Designing a minibinder against a Rhodococcus UPF0336 protein

A histidine on one of the target's strands sat at the heart of this site, where polar strand residues met neighboring helices. The target was the UPF0336 protein R4315_21280 from Rhodococcus, and the binder had 71 residues.

The target sequence: MTAELTVSDQVEALVGHTYRMPGYYEVGREKIREFADAVHDDHPAHHLEEGAAELGYRTLIAPITFTSILGSIVQQHLFTEFVTVYDLSQVLHTDQRIVVHRPVRVGDQLYCESTLESFRESHGQDVLVFRNEITDGGGCAVQTSWTTMIARSGGVIDEALAGVVADVTRRRAPRRH

The starting binder: MDFEAFVKANFGKVLKDPEVFQRVLDMDEIFEKVQNDELSISELSGSELYNLHFFYVEYKLPYKEYLESQK

This is the structural model for those sequences.
């Protein structure tokens, strides 16, 4: 007879383990401009090849926080394939610390490995810190980051709500059905 | 419909925790201040700016797609 593991026990067992995102994200020129525009970041290096050239780059370079799009993709994989005791509806991204090894450039193929570095319970919430290693196709470091996410402690989600969340996440929005 | 209504209609059941829903609305307030030039991104920490971009990806992009589908 085996005892059932708690949510805490299951997450704690994953501390120190690494998940690799399947595939890669390819960086587009217009997506860089879109992200910069979205927050009124008008630095010429994000918008004009001449601006990037003044910094020594042959293409537009992305804002440092551009990897948030990769973070969104990785979050979906992390909570559906690695730390599976939570649903995306229970998870909130709260903090990001970034070490830049080089700028993200147009045409980069970005790969990501995420390690669950720590887990703790605090004031009715579970706090998870993932360390992310973002590399290019040659294995060279682009960014290292630490993502802090919170989820409700002991997260329980009813099956009907889980179905709604899965539909929205995979199929964009319910109105499309 | 406006953004808050869109979030309620499409994420309301999954954002039923009032604290989580309020954090989404707080991020939208910050995003709108940036859009109206009432807040410069130079006033944000790196983490705050990352969170703003992440918020954009999760909620503002789907809303933008919704608005486009209404044309």

Nothing here was measured: the structures were computed, and each change was judged by how a model rated the predicted interface.

The binder's third helix made much of the starting contact. Its Y50 and N51 met that histidine, the target's H93, while its L49 and H53 lay against the target's V39 and T65. Each trial altered the running best, initially this design.

Trial 1, R23K/Y66D, gave a predicted loss. In the binder's second helix, arginine had rested on the target's L92, whereas lysine found no lasting partner. Position 66 touched nothing steadily either way, though an aspartate there might have disturbed the binder's own packing.

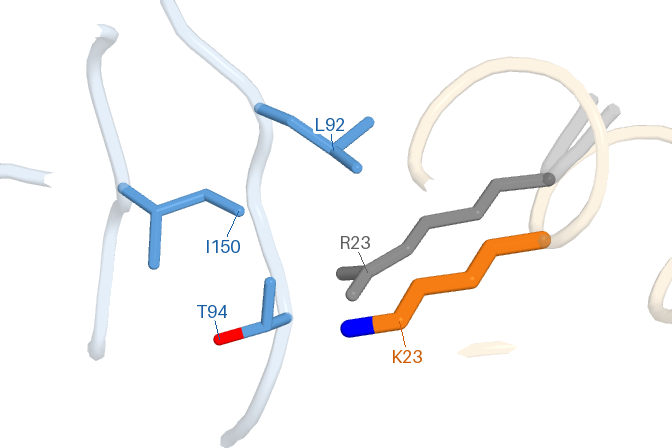
R23K near the target's L92, T94 and I150, with the old side chain gray, the new one orange and target residues blue. Only one of the repeated predictions is pictured each time, with dashes for its possible hydrogen bonds; the description keeps to bonds found in a majority of the models.

Trial 2, N10L/E58V, came out far behind in the prediction. Valine could not replace the hydrogen bond from the binder's E58 to the target's S72, and was probably too short to pack well there. Position 10, in the first helix, lost only a glancing contact, and the binder shifted.

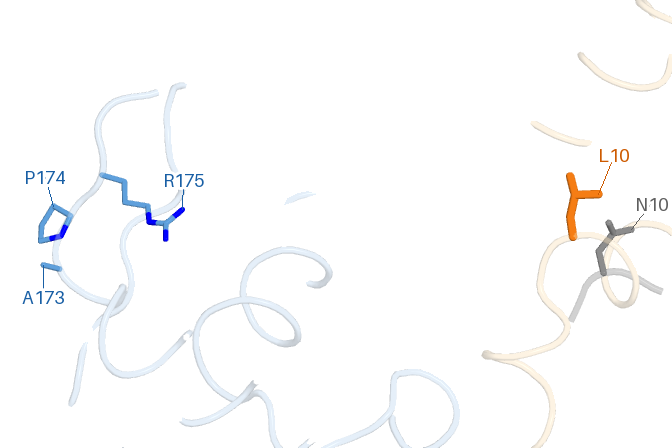
N10L beside the target's A173, P174 and R175.

In trial 3, S47F/Y56S was computed to be strongly unfavorable. The binder's S47 had hydrogen-bonded to the backbone of the target's Q96, which a phenylalanine side chain cannot do, and Y56 had covered the target's E34, F35 and A38. The variant could not be placed reliably, and either substitution might have been responsible.

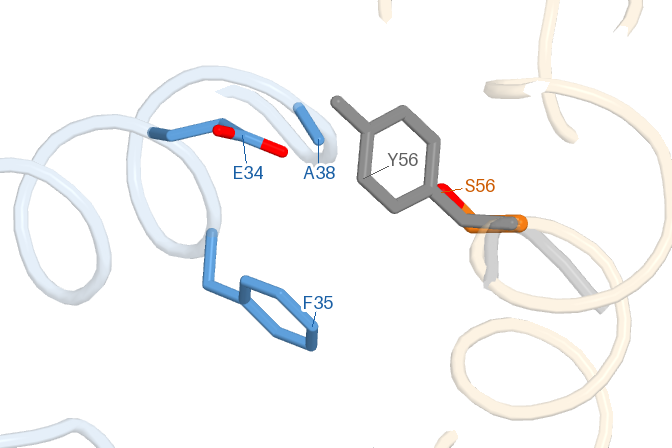
Y56S, overlaid on the earlier pose, with the target's E34, F35 and A38.

K13E/S47N, trial 4, was a predicted loss. Asparagine traded the bond to the target's Q96 backbone for one to I98, further along the strand, and the binder sat differently. Loop position 13 had no steady contact before or after, so suspicion fell on position 47.

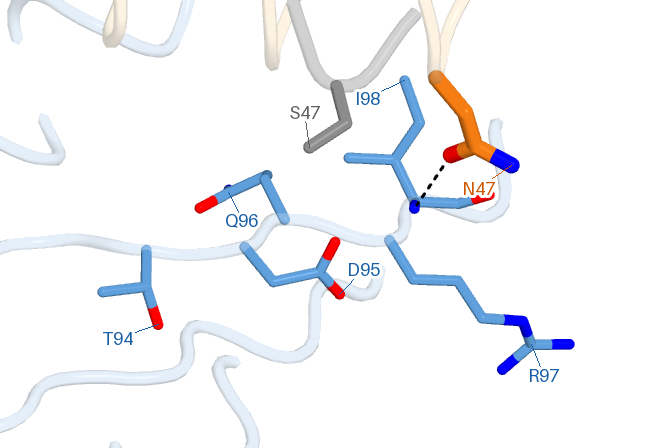
S47N along the target's strand from T94 to I98.

Trial 5, I41V/Y66W, brought a large predicted loss. The binder's loop residue I41 had lain against the target's V39 and D41, while Y66 lay outside the interface. No dependable pose emerged, leaving it open whether the shorter valine or the bulkier tryptophan was at fault.

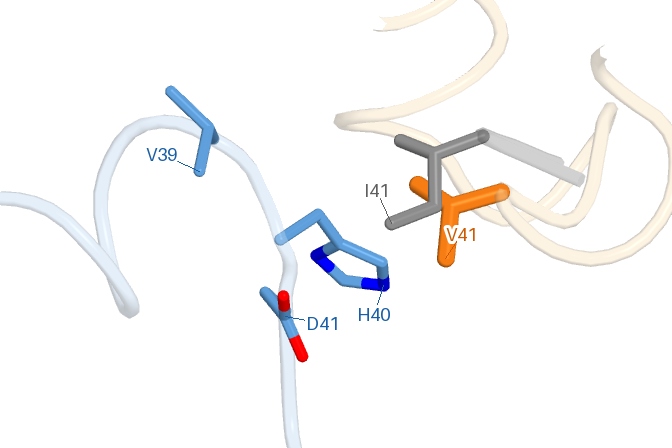
I41V near the target's V39, H40 and D41.

Trial 6, V14I/V20M/E58Q, came out ahead in the prediction and became the running best. As the binder shifted, position 14 exchanged packing on the target's S89 and V165 for a backbone-to-backbone hydrogen bond with S89. Methionine reached the target's L92 and I150, a nonpolar patch that valine had missed, while glutamine only brushed S72 and Q75. The added hydrophobic contact plausibly helped, though no substitution was tested alone.

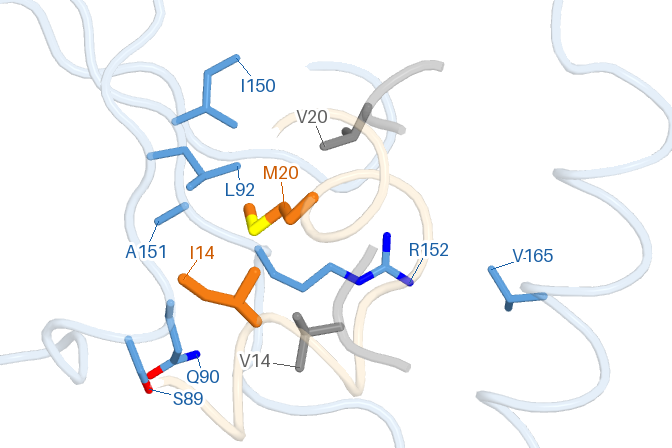
V14I and V20M with target residues including S89, L92 and I150.

Trial 7, E29H/L49V, was computed to be strongly unfavorable. In the third helix, leucine had packed against the target's T65, which the shorter valine only grazed, and the backbone bond from the binder's I14 vanished. Position 29 stayed out of contact.

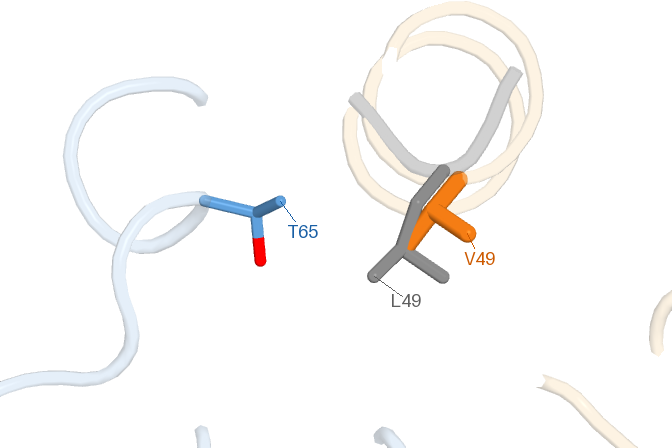
L49V facing the target's T65.

In trial 8, L49V/F54Y also fell far behind in the prediction. Valine did reach the target's T65 this time, so lost contact could not be the whole explanation; its poorer fit to a helix may have mattered. The binder's F54 had spanned the target's S68, G71, S72 and H93, but tyrosine kept only H93, perhaps for lack of room for its hydroxyl.

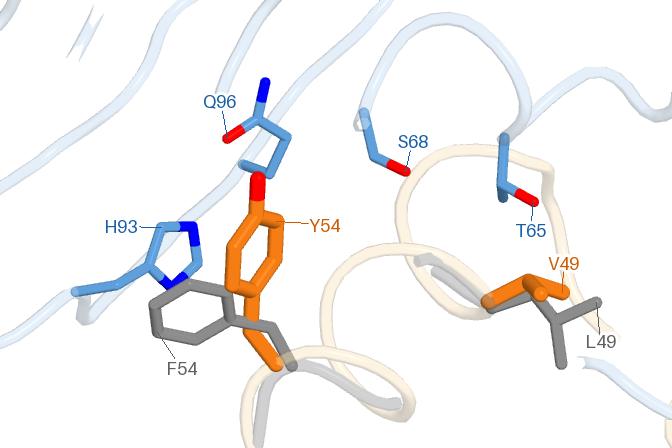
F54Y and L49V, with the old binder overlaid on the new pose, near the target's T65, S68, H93 and Q96.

A large predicted loss followed from L25D/D26N in trial 9. Neither second-helix position had steadily touched the target, yet the variant had no reliable pose. The contacts did not explain this, although replacing leucine with a charge might have unsettled the fold.

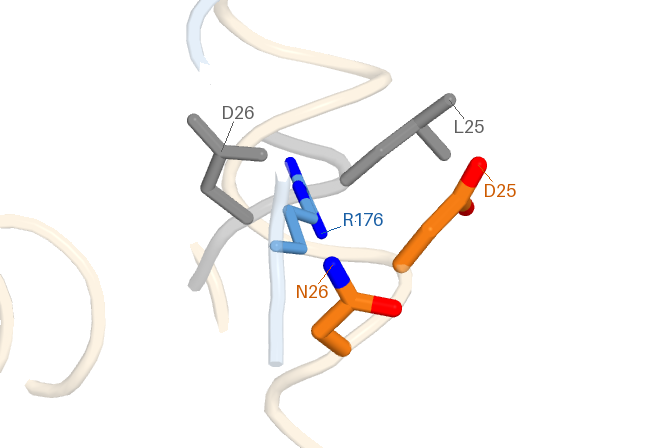
D26N and L25D, overlaid on the earlier pose, near the target's R176.

Trial 10, R23Y/G46L, yielded a predicted gain and was carried forward. Tyrosine kept arginine's contact with the target's L92, now through an aromatic ring. Leucine, in the third helix, reached the target's I64 and I98, which glycine had left untouched. Covering those nonpolar side chains, and removing a flexible glycine from a helix, were both plausible benefits.

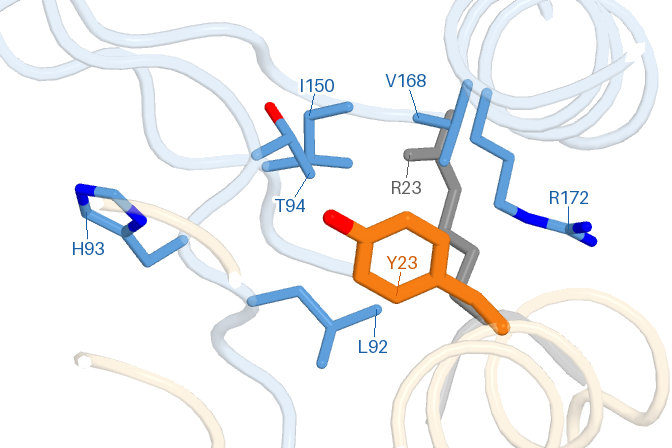
R23Y with target residues including L92, T94 and I150.

Trial 11, K13R/E19N, finished about level in the prediction and was not kept. Lysine 13 had by now formed a salt bridge with the target's D87, and arginine lost it while retaining contact with Q90. Position 19 remained uninvolved, so the bridge seemed dispensable.

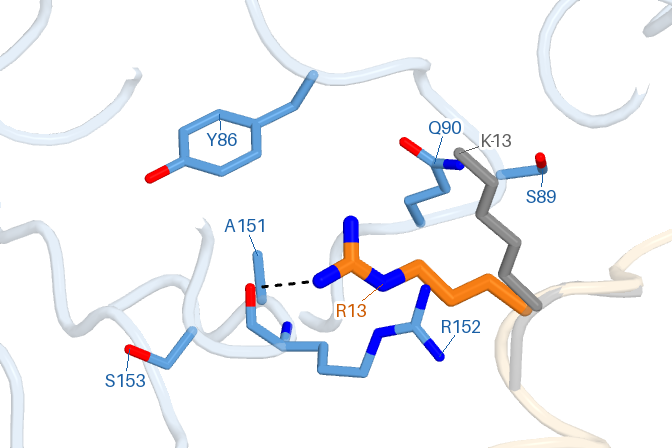
K13R, with the old binder overlaid on the new pose, near the target's S89, Q90 and R152.

Trial 12, V34A/I41L, was computed to be unfavorable. Position 34, in the second helix, lost its backbone hydrogen bond to the target's H40, and leucine gave up isoleucine's contact with the target's D41. Both branched side chains may have helped hold the binder against this target loop.

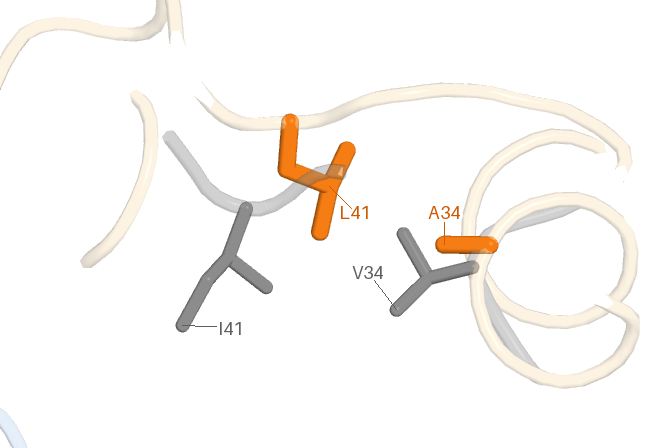
I41L and V34A, with the old binder overlaid on the new pose and no target residue close enough to draw.

With K16S/L49Y, trial 13 produced a large predicted loss. Tyrosine kept the contact with the target's T65 and added a hydrogen bond to D41, but the binder moved and its Q35 let go of the target's H40. Loop position 16 had no steady partner either way. The ring may have been too large for leucine's place.

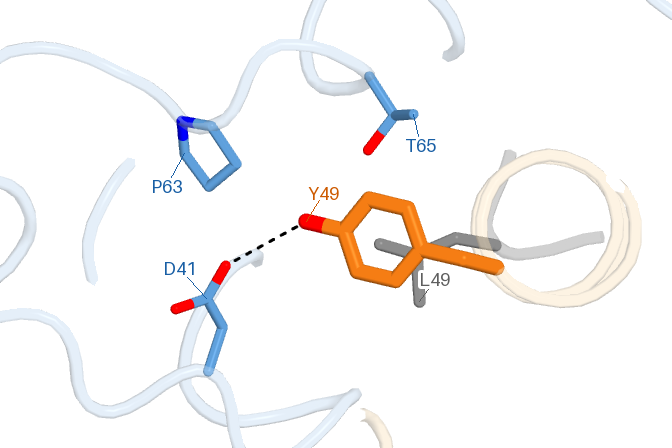
L49Y among the target's D41, P63 and T65.

Trial 14, K13E/M20V, made little predicted difference and was set aside. Glutamate exchanged the salt bridge for packing on the target's S89 and a backbone hydrogen bond to R152, while valine touched I150 instead of methionine's L92. The binder's I14 gained contacts and its Q35 lost a hydrogen bond, so the effects may have cancelled.

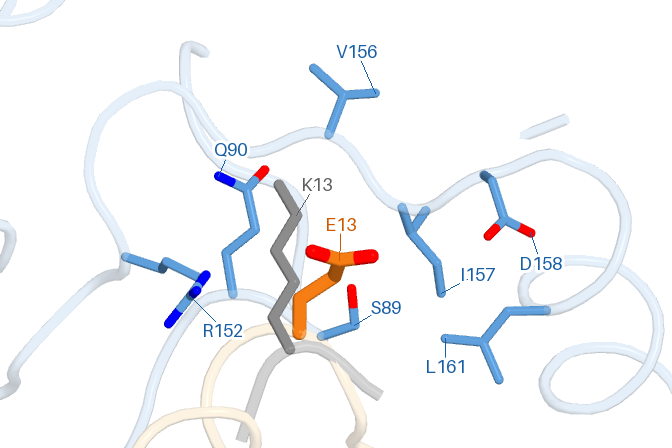
K13E, with the old binder overlaid on the new pose, near the target's S89, Q90 and R152.

Trial 15, K13R/V34A/F54I, came out behind in the prediction. Arginine had no lasting contact, and alanine again lost the backbone bond to the target's H40. Isoleucine retained most of phenylalanine's partners but missed the target's Q75. Since both trials containing V34A fell behind, it was a reasonable suspect.

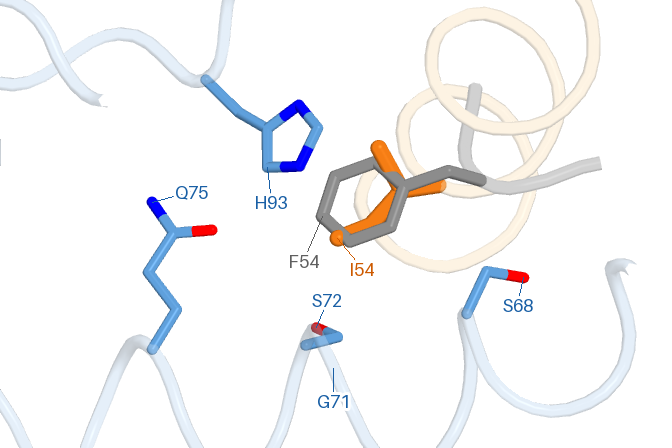
F54I against the target's S68, G71, S72, Q75 and H93.

In trial 16, K13E/Q58W was computed to be favorable and was kept. Where glutamine had hydrogen-bonded to the target's S72, tryptophan spread across S72, Q75, Q76 and L88. E13 gave up lysine's salt bridge, and both it and I14 formed backbone bonds with the target's S89. K13E had brought no gain with its earlier partners, which pointed toward the broad tryptophan ring without isolating it.

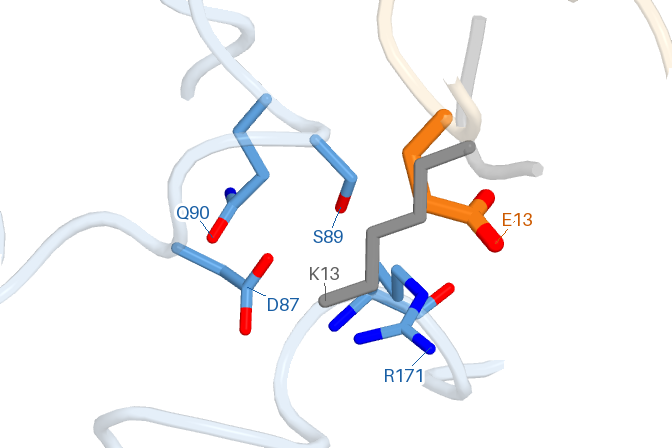
K13E near the target's D87, S89 and Q90.

That design was the overall best, far ahead of the start in the prediction and with a confidently modelled interface. It carried K13E/V14I/V20M/R23Y/G46L/E58W.

The final binder: MDFEAFVKANFGEILKDPEMFQYVLDMDEIFEKVQNDELSISELSLSELYNLHFFYVWYKLPYKEYLESQK

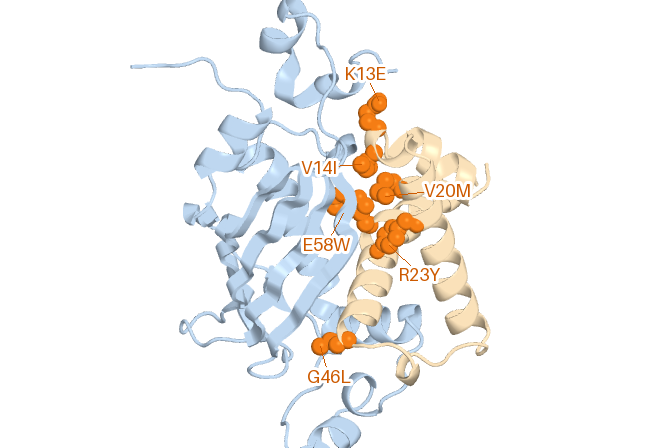
The final complex, with the target pale blue, the binder pale orange and the side chains changed from the start as orange spheres.

So what did this target want? The predictions favored a third helix with leucine at 46 against the target's I64 and I98, leucine at 49 against T65, phenylalanine at 54 between G71 and H93, and tryptophan at 58 reaching Q76 and L88. On the polar side, they favored a small serine at 47 bonding to the target's strand. The binder's Y50, N51, H53 and V57 also carried this face, but were never varied.

Around that helix, the predictions favored I14 and Y23 packing on the target's L92, with M20 alongside though apparently replaceable, and the backbone of positions 13 and 14 meeting S89. The charge at 13 seemed to matter little. They also favored keeping the binder's V34 and I41 by the target's H40 and D41, and its Y56 over A38.

The predictions argued against resizing 47 or 49, replacing F54, or shrinking 34, 56 or 58, and against assuming that positions outside the interface were free to change. Because substitutions always came in groups, each preference remained an inference.